Engineer: A tryptophan on one strand of the target, a DUF3224 domain-containing protein from Pseudoalteromonas, lies against tyrosines from our nanobody's CDR1 and CDR3 loops.

The target is: MAITGTFQISNWQESVTTSMENNCKISNAVVDQSYSGDIIGTSQIHYQLYYNSEGNARFTGYEVLTLTEDQSKKIILQHAGKFEGGSASAQLDVIDCNFDDNLIGKTGNFISKEGGKADYRIG

The starting nanobody is: EVQLVESGGGLVQAGGSLRLFCAASGFTYNNAPMAWLRQAPGKRREWVALIDSDGDTYYADSVKDRFTISRDNAKNTVSLQMNSLKPEDTAIYFCARSEYYGKILWGQGTQVTVSS

The predicted pose of the binder on its target:
Amino acid sequence: MAITGTFQISNWQESVTTSMENNCKISNAVVDQSYSGDIIGTSQIHYQLYYNSEGNARFTGYEVLTLTEDQSKKIILQHAGKFEGGSASAQLDVIDCNFDDNLIGKTGNFISKEGGKADYRIG
Amino acid sequence: EVQLVESGGGLVQAGGSLRLFCAASGFTYNNAPMAWLRQAPGKRREWVALIDSDGDTYYADSVKDRFTISRDNAKNTVSLQMNSLKPEDTAIYFCARSEYYGKILWGQGTQVTVSS
């Protein structure tokens, strides 16, 4: 059975690292999120984003997800995603987990919704 | 919902100065990157200035050393000080906020007209 639910972005702090012609740029972002559904927790993501001249983006990053039930329990997710057509989506890979070896290596995705929310699926 | 409202536009003589303001409301977090863009009649919208979450600023070459972007987080405002104005600066000026994943939210715009 897949692990599913939603997350909500609660903070997005972004700094430009390289500015180029035609409004192209590379940024770093630190992003805080809340998870509900099969995972209940909070997370922080470190993204690197490239924006093209049309404002579309490609991004990669690492997320540390901490479970509400036990703050010592952590899942590390790798993101590879894009923003285009007004919507964000990403592949998710569980690359580490300190409490359940069966999660390591699982893959999934998220698809964004309005208001900084997204539906996630892992497995 | 997030709203951006620009003010401070108007008519000014070449060589003069003008200060634009952008009030932001309805957002769930502070310090999102904010920008000013402009669009002259018949032209593409172009970037003018950007202030990122760390407070670092970036400018288009055409306005560098003449325009200054600043942010007041306590008042949730971003401003653009425009000095040494030229007729080429005539445009509608838009405030923009970079949301999640770089989604851009726009204000309604404020007209700046620089007469010779």
């Amino acid at each position: 059975m897949a692990i599913t639910g939603t997350f909500q972005i609660s903070n997005w702090q972004e700094s430009v690292t390289t500015s180029m012609e035609n409004n192209c740029k590379i940024s770093n972002a630190v992003v805080d999120q809340s998870y509900s559904g099969d995972i209940i927790g909070t997370s922080q993501i470190h993204y690197q984003l490239y924006y093209n001249s049309e404002g579309n983006a490609r991004f990669t990053g690492y997320e540390v997800l901490t479970l509400t039930e036990d703050q010592s329990k952590k899942i590390i997710l790798q993101h590879a995603g894009k923003f285009e057509g007004g919507s964000a989506s990403a592949q998710l890979d569980v690359i580490d987990c300190n409490f359940d070896d069966n999660l390591i290596g699982k893959t999934g995705n998220f698809i964004s919704k309005e208001g900084g929310k997204a539906d996630y699926r892992i497995g | 919902e997030v709203q951006l409202v620009e003010s401070g536009g108007g008519l000014v003589q070449a060589g003069g100065s003008l200060r634009l303001f952008c009030a932001a409301s309805g957002f769930t977090y502070n310090n999102a990157p904010m920008a000013w863009l402009r669009q002259a009649p018949g032209k593409r919208r172009e970037w003018v200035a950007l202030i990122d979450s760390d407070g670092d600023t970036y400018y288009a070459d055409s306005v560098k050393d003449r325009f200054t972007i600043s942010r007041d987080n306590a008042k949730n405002t971003v401003s653009l000080q425009m000095n040494s104005l030229k007729p080429e600066d005539t445009a509608i000026y838009f405030c923009a906020r970079s949301e999640y994943y770089g989604k851009i939210l726009w204000g309604q715009g404020t007209q700046v007209t620089v007469s010779s």

Analyst: That is target Trp12; numbering runs sequentially along each chain, not by an antibody scheme. All structures and binding effects here are computed rather than measured, and could be mistaken.

Engineer: Binder Tyr58, in CDR2, rests on target Val16 and hydrogen-bonds to its backbone. What is the expected outcome of Y58N?

Analyst: Probably unchanged binding, so Tyr58 stays. Asparagine makes no lasting contact, which suggests the tyrosine's contacts contribute little.

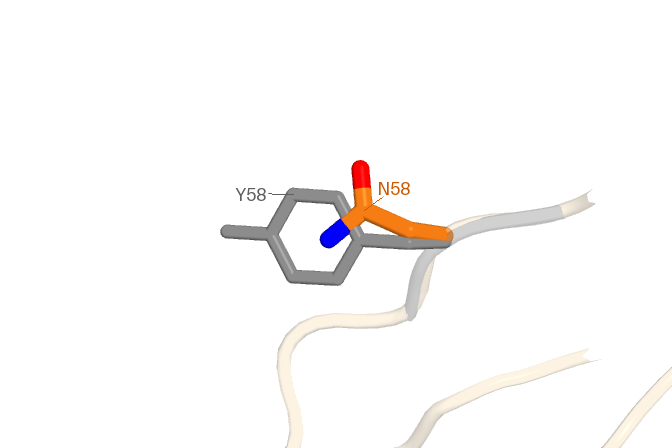
Y58N with the old binder overlaid on the new pose, old side chain gray and new orange; target residues, otherwise blue, are too distant to appear. These views use one predicted model apiece and draw its polar contacts as dashes; the text goes by what most predictions agree on, which may be fewer bonds.

Engineer: Binder Asp52, in CDR2, touches target Ser15 and hydrogen-bonds to the Val16 backbone. Gly102, in CDR3, grazes target Tyr51, Gly55 and Phe83. With D52N and G102T, does the binder hold on differently?

Analyst: Yes, its predicted hold is far weaker, with no reliable pose. Altered hydrogen bonding or crowding by the branched threonine could be responsible.

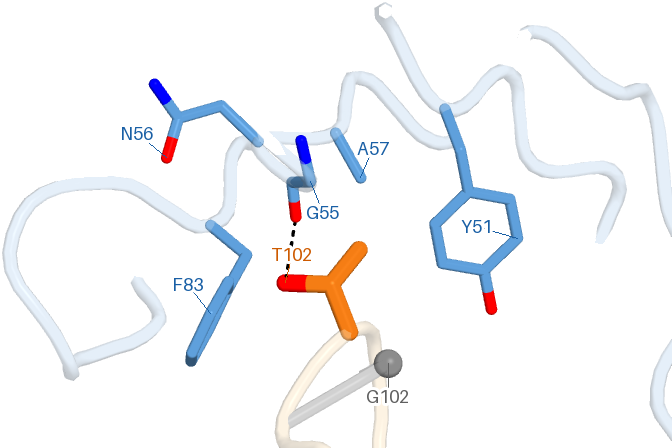
G102T beside target Tyr51, Gly55 and Phe83.

Engineer: Binder Tyr101, in CDR3, sits among target Ile9, Trp12, Tyr47, Phe59, Phe83, Ala88 and Phe110. Would Y101N, with D52G at the Ser15 and Val16 contact, outcompete the starting design?

Analyst: No, it would plausibly lose badly, and no dependable pose emerges. Asparagine seems too small and polar for that aromatic pocket, though losing Asp52 may also matter.

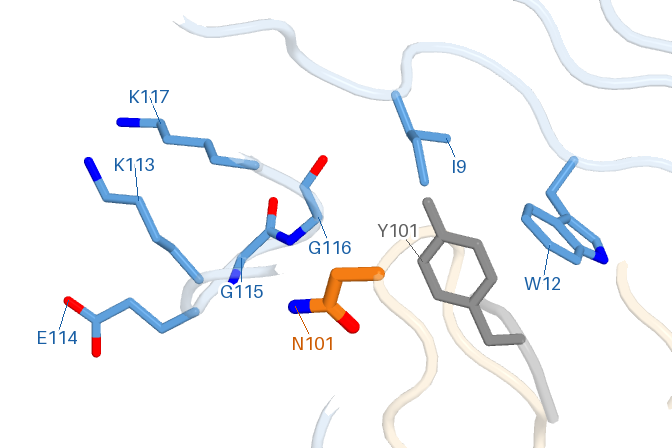
Y101N overlaid on the earlier pose, near target Ile9, Trp12 and Gly115.

Engineer: Ser98, in CDR3, only brushes target Glu14, much as Gly102 brushes target Tyr51, Gly55 and Phe83. How do S98Q and G102S together compare with the start?

Analyst: They probably outperform it, and both carry forward. Gln98 hydrogen-bonds to target Glu14 and Tyr51. Ser102 settles against the residues glycine grazed and bonds to the target's Gly55 backbone. Glutamine's longer reach may help, but this step cannot divide the credit.

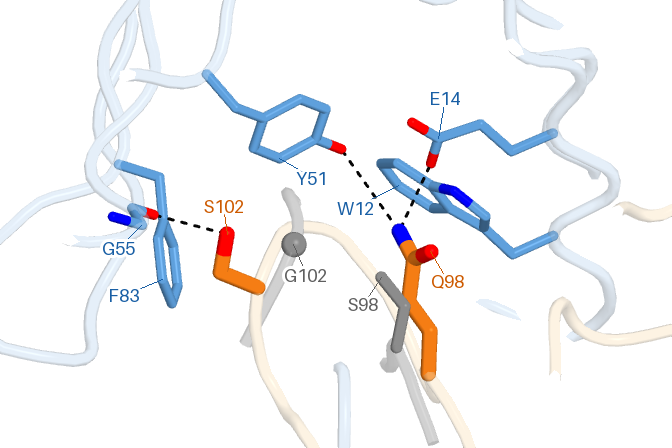
S98Q and G102S with target Glu14, Tyr51, Gly55 and Phe83.

Engineer: Asn31, in CDR1, skims target Gln13. Tyr100, in CDR3, lies against target Ile9, Trp12, Gly115 and Gly116, bonding to the Gly116 backbone. What should we expect from N31S with Y100W?

Analyst: Probably greatly diminished binding, so neither is kept. Ser31 hydrogen-bonds to target Asn11, while binder Asn30 loses its backbone bond to target Gln13. Trp100 keeps tyrosine's neighbors without its hydrogen bond. A disturbed CDR1 might explain the drop, but neither mutation is isolated.

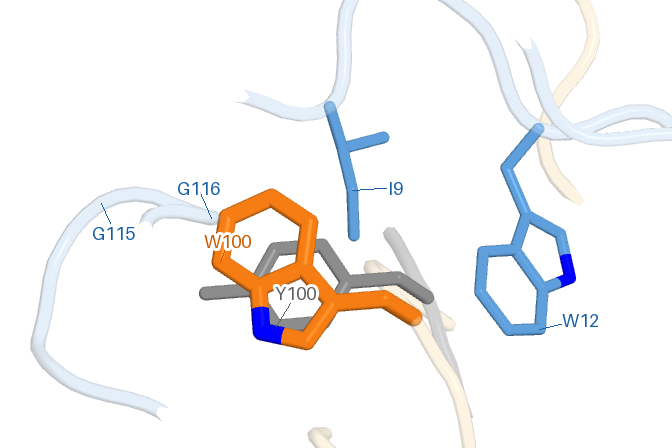
Y100W against target Ile9, Trp12, Gly115 and Gly116.

Engineer: Pro33, in CDR1, leans on target Glu14. If we swap in P33M, does the grip change?

Analyst: Yes, it is predicted to hold better, and Met33 joins the best design so far. It still lies against Glu14, so the contacts don't explain the gain. A flexible nonpolar chain may simply fit more closely.

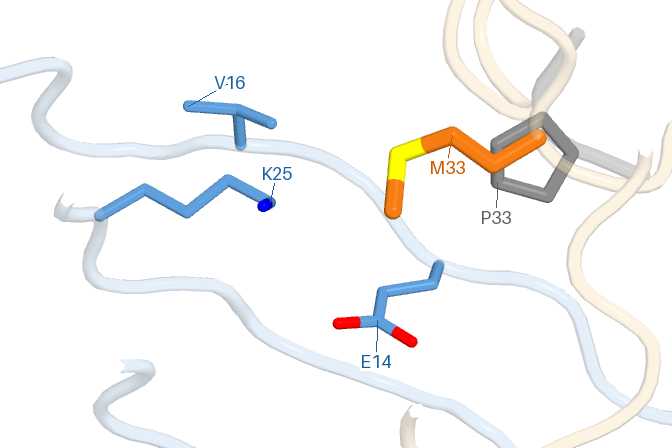
P33M near target Glu14, Val16 and Lys25.

Engineer: Would M33D, replacing that methionine against target Glu14, outcompete the best design so far?

Analyst: No, it would plausibly lose by a wide margin, with no trustworthy pose. Aspartate gives up nonpolar surface and may be repelled by the glutamate.

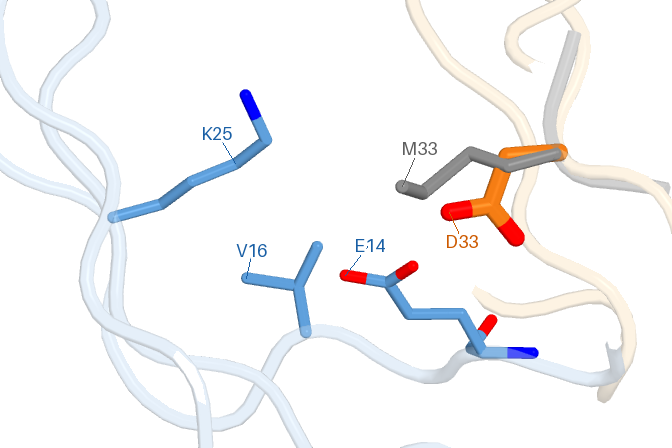
M33D overlaid on the earlier pose, near target Glu14, Val16 and Lys25.

Engineer: Evaluate M33K, which puts a positive charge where methionine meets target Glu14.

Analyst: It probably underperforms severely, again without a settled pose. With target Glu14 and Lys25 both nearby, either charge may meet repulsion, and burying a charge is costly. Met33 stays.

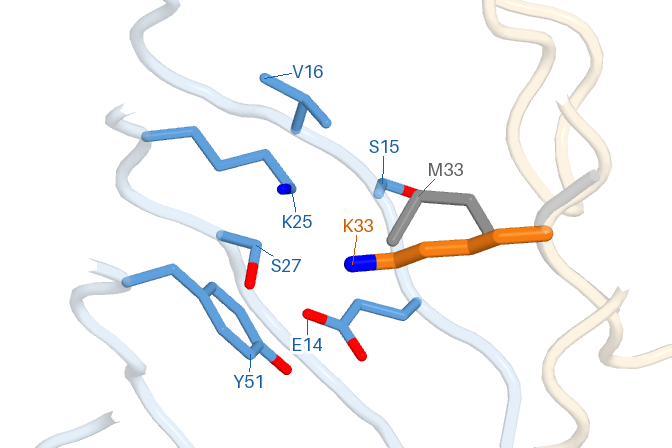
M33K overlaid on the earlier pose, near target Glu14, Lys25 and Tyr51.

Engineer: Binder Ser102 touches target Gly55 and Phe83 and bonds to the Gly55 backbone. What is the expected outcome of S102F?

Analyst: Probably much weaker binding, and the binder cannot be placed reliably. The space seems too tight for a phenyl ring, which would also fit the earlier threonine result.

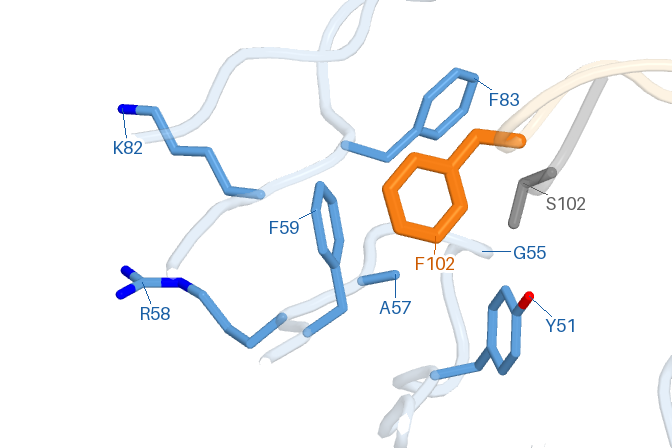
S102F overlaid on the earlier pose, among target Tyr51, Gly55, Phe59 and Phe83.

Engineer: Binder Gln98 hydrogen-bonds to target Glu14 and Tyr51. Does Q98W change the hold?

Analyst: Yes, the modelled hold is far weaker. Trp98 rests on Tyr51 without those bonds, and binder Tyr101 loses a hydrogen bond to target Tyr47. Added bulk apparently cannot replace glutamine's polar pairing.

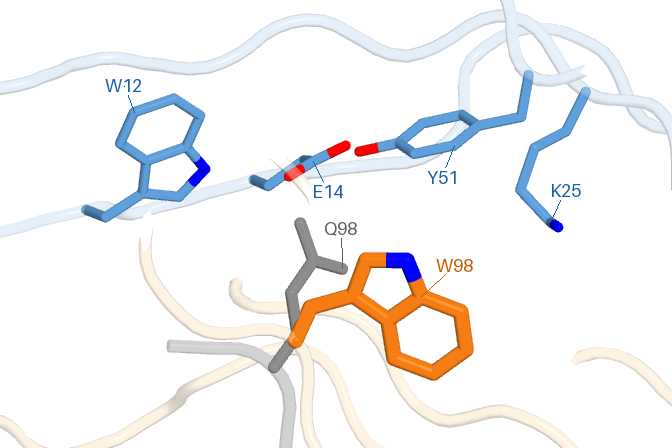
Q98W with target Trp12, Glu14, Lys25 and Tyr51.

Engineer: Binder Asn31 hardly reaches target Gln13. Would N31R outcompete the best design so far?

Analyst: Plausibly not; they look evenly matched, and Asn31 stays. Arginine hydrogen-bonds to Gln13, but restraining such a flexible chain may cancel the benefit.

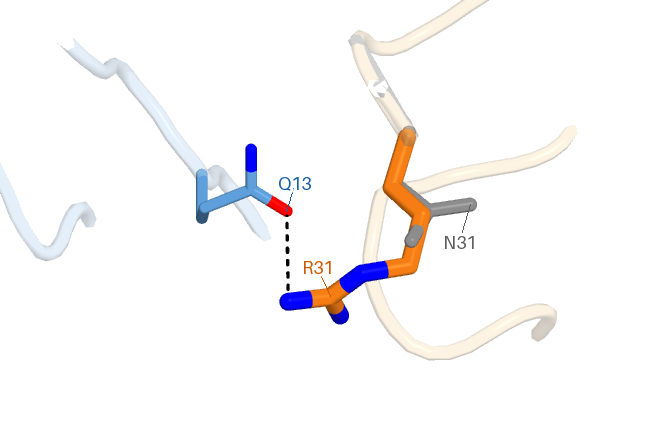
N31R beside target Gln13.

Engineer: Tyr29, in CDR1, covers target Ser10, Asn11 and Trp12, while binder Tyr100 covers target Ile9, Trp12, Gly115 and Gly116. How does Y29D with Y100N compare?

Analyst: It probably falls far below the best design so far, with no credible pose. Stripping aromatic cover from around Trp12 is a likely cause, though each ring's share is unknown.

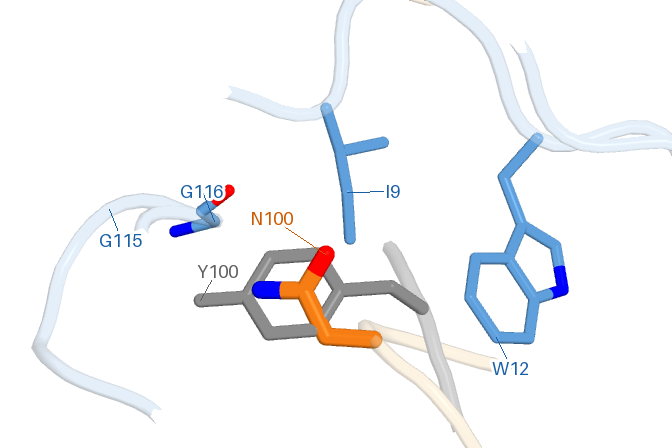
Y100N near target Ile9, Trp12, Gly115 and Gly116.

Engineer: In CDR2, Asp52 meets target Ser15 and Val16, while Ser53 touches target Gln13 and Glu14 and hydrogen-bonds to the Glu14 backbone. What is expected of D52G with S53T?

Analyst: Probably sharply diminished binding, and the pose is uncertain. The pair may disrupt hydrogen bonding along the target strand. Every variant so far lacking Asp52 fares badly, but each carries another mutation.

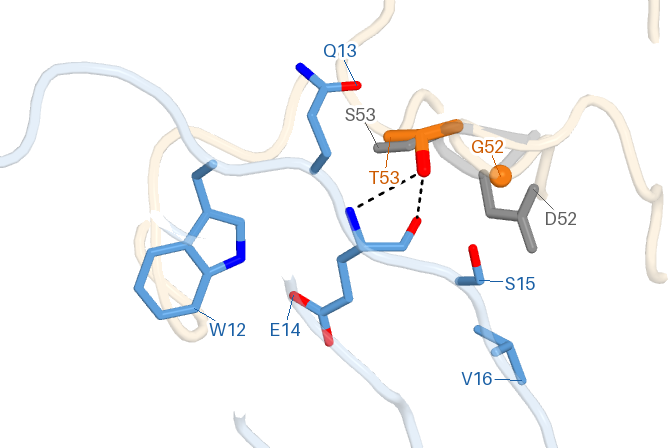
D52G and S53T along target Gln13, Glu14, Ser15 and Val16.

Engineer: If Q98M replaces the glutamine bonded to target Glu14 and Tyr51, does the binder hold differently?

Analyst: Yes, it is predicted to lose hold, though less than with tryptophan. Methionine finds no stable contact. It is similar to glutamine in length, so the amide's hydrogen bonding probably matters. Gln98 stays.

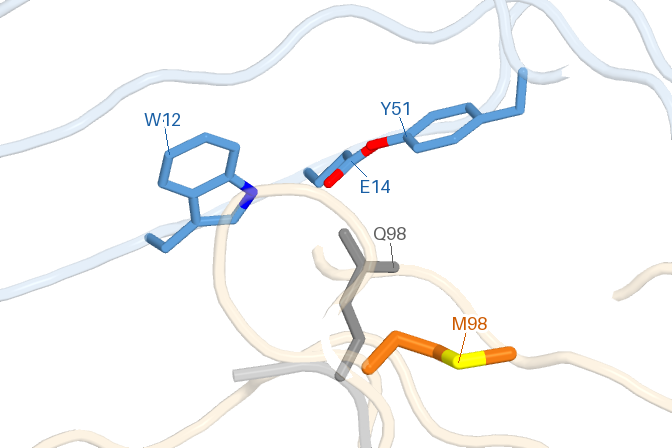
Q98M near target Trp12, Glu14 and Tyr51.

Engineer: Binder Ser102 still touches target Phe83 and bonds to the Gly55 backbone. Would S102G outcompete the best design so far?

Analyst: Yes, plausibly it would, and glycine carries forward. It only grazes the target, but binder Tyr101 gains contact with target Ile9 and Phe110 while losing its Tyr47 bond, and binder Leu50 meets target Lys25. Glycine may let the loop settle better. This suggests S98Q drove the earlier paired gain.

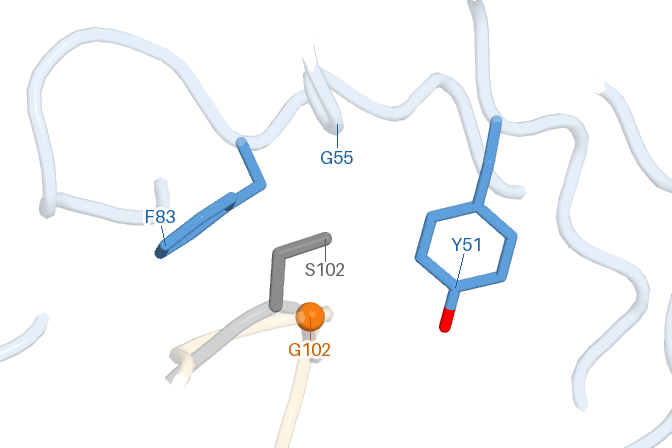
S102G beside target Tyr51, Gly55 and Phe83.

Engineer: Binder Met33 still rests against target Glu14. Evaluate M33Y.

Analyst: It probably underperforms heavily, and no convincing pose appears. A rigid aromatic ring may be too large for this spot, so Met33 stays.

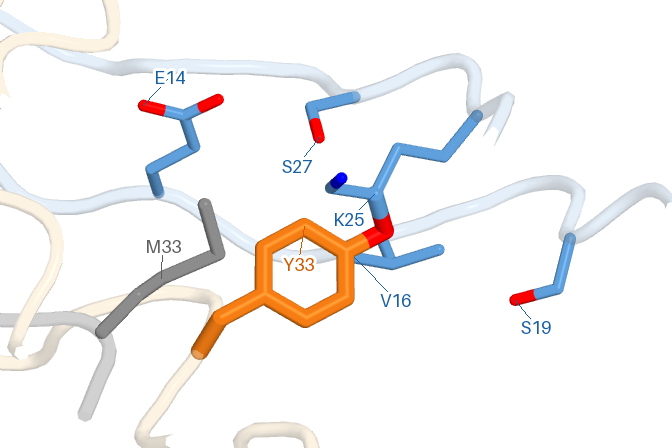
M33Y near target Glu14, Val16, Ser19 and Lys25.

Engineer: Asp54, in CDR2, hydrogen-bonds to target Ser15. What is the expected outcome of D54S?

Analyst: Probably unchanged binding, and Asp54 stays. Serine only skims target Glu14 and Ser15, so the original bond seems dispensable.

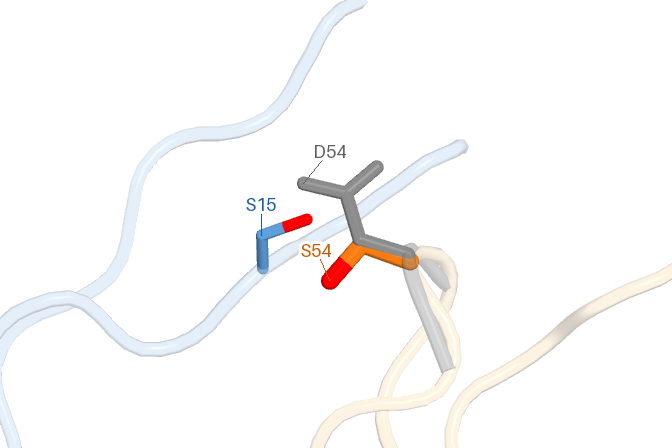
D54S beside target Ser15.

Engineer: Binder Met33 touches target Glu14, and binder Tyr100 lies on target Ile9, Trp12, Gly115 and Gly116, bonding to the Gly116 backbone. With M33I and Y100W, does the hold change?

Analyst: Yes, it is predicted to hold better, and both are kept. Each retains its predecessor's neighbors, although Trp100 lacks the hydrogen bond, and binder Gln98 gains a bond to target Lys25. Closer nonpolar packing may help. Y100W fares badly alongside N31S in an earlier background, so neither mutation can take sole credit here.

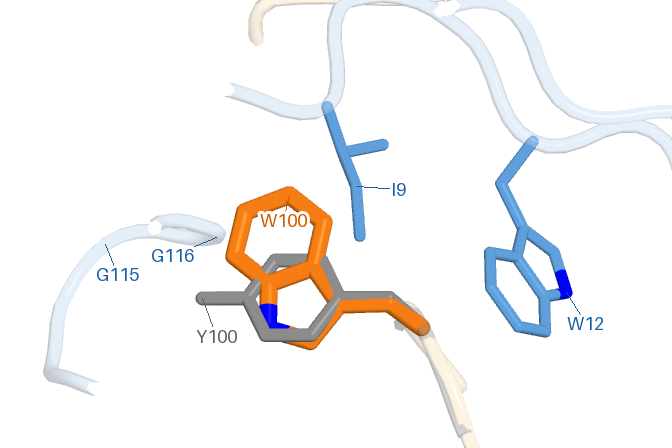
Y100W with target Ile9, Trp12, Gly115 and Gly116.

Engineer: Which design comes out best overall?

Analyst: The one carrying P33I, S98Q and Y100W, which is predicted to bind far better than the start and has a confidently modelled interface.

Its sequence is: EVQLVESGGGLVQAGGSLRLFCAASGFTYNNAIMAWLRQAPGKRREWVALIDSDGDTYYADSVKDRFTISRDNAKNTVSLQMNSLKPEDTAIYFCARQEWYGKILWGQGTQVTVSS

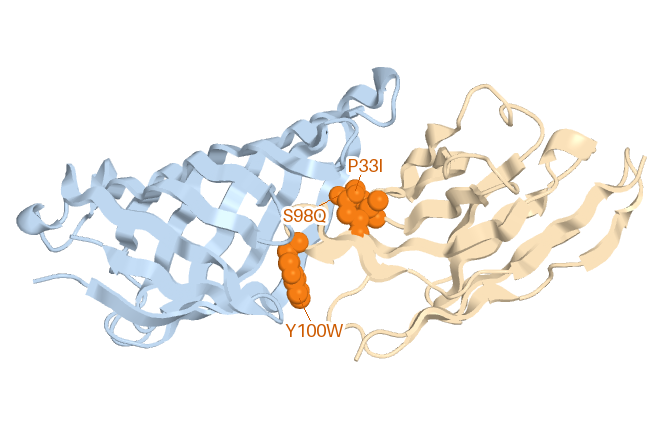
The final complex, target pale blue and binder pale orange, with the side chains changed by P33I, S98Q and Y100W as orange spheres.

Engineer: What does this target want from a binder?

Analyst: The predictions favor aromatic rings around target Trp12: binder Tyr29, tyrosine or tryptophan at 100, and Tyr101 in the neighboring pocket. They also favor keeping binder Asp52 and Ser53 bonded to the target backbone at Val16 and Glu14. Evidence for both groups comes from contacts and paired mutations, so individual contributions remain uncertain.

Single mutations speak more clearly. At binder position 33, the predictions favor a medium-sized nonpolar chain such as methionine, or the final design's isoleucine, and disfavor either charge or a tyrosine ring. At 98 they favor glutamine, which reaches target Tyr51 and Glu14 or Lys25, over methionine or tryptophan. At 102 they favor glycine, even over a hydrogen-bonding serine, and strongly disfavor bulk. Binder positions 31, 54 and 58 look more forgiving: the single mutations there gain or lose a hydrogen bond with little change in predicted binding.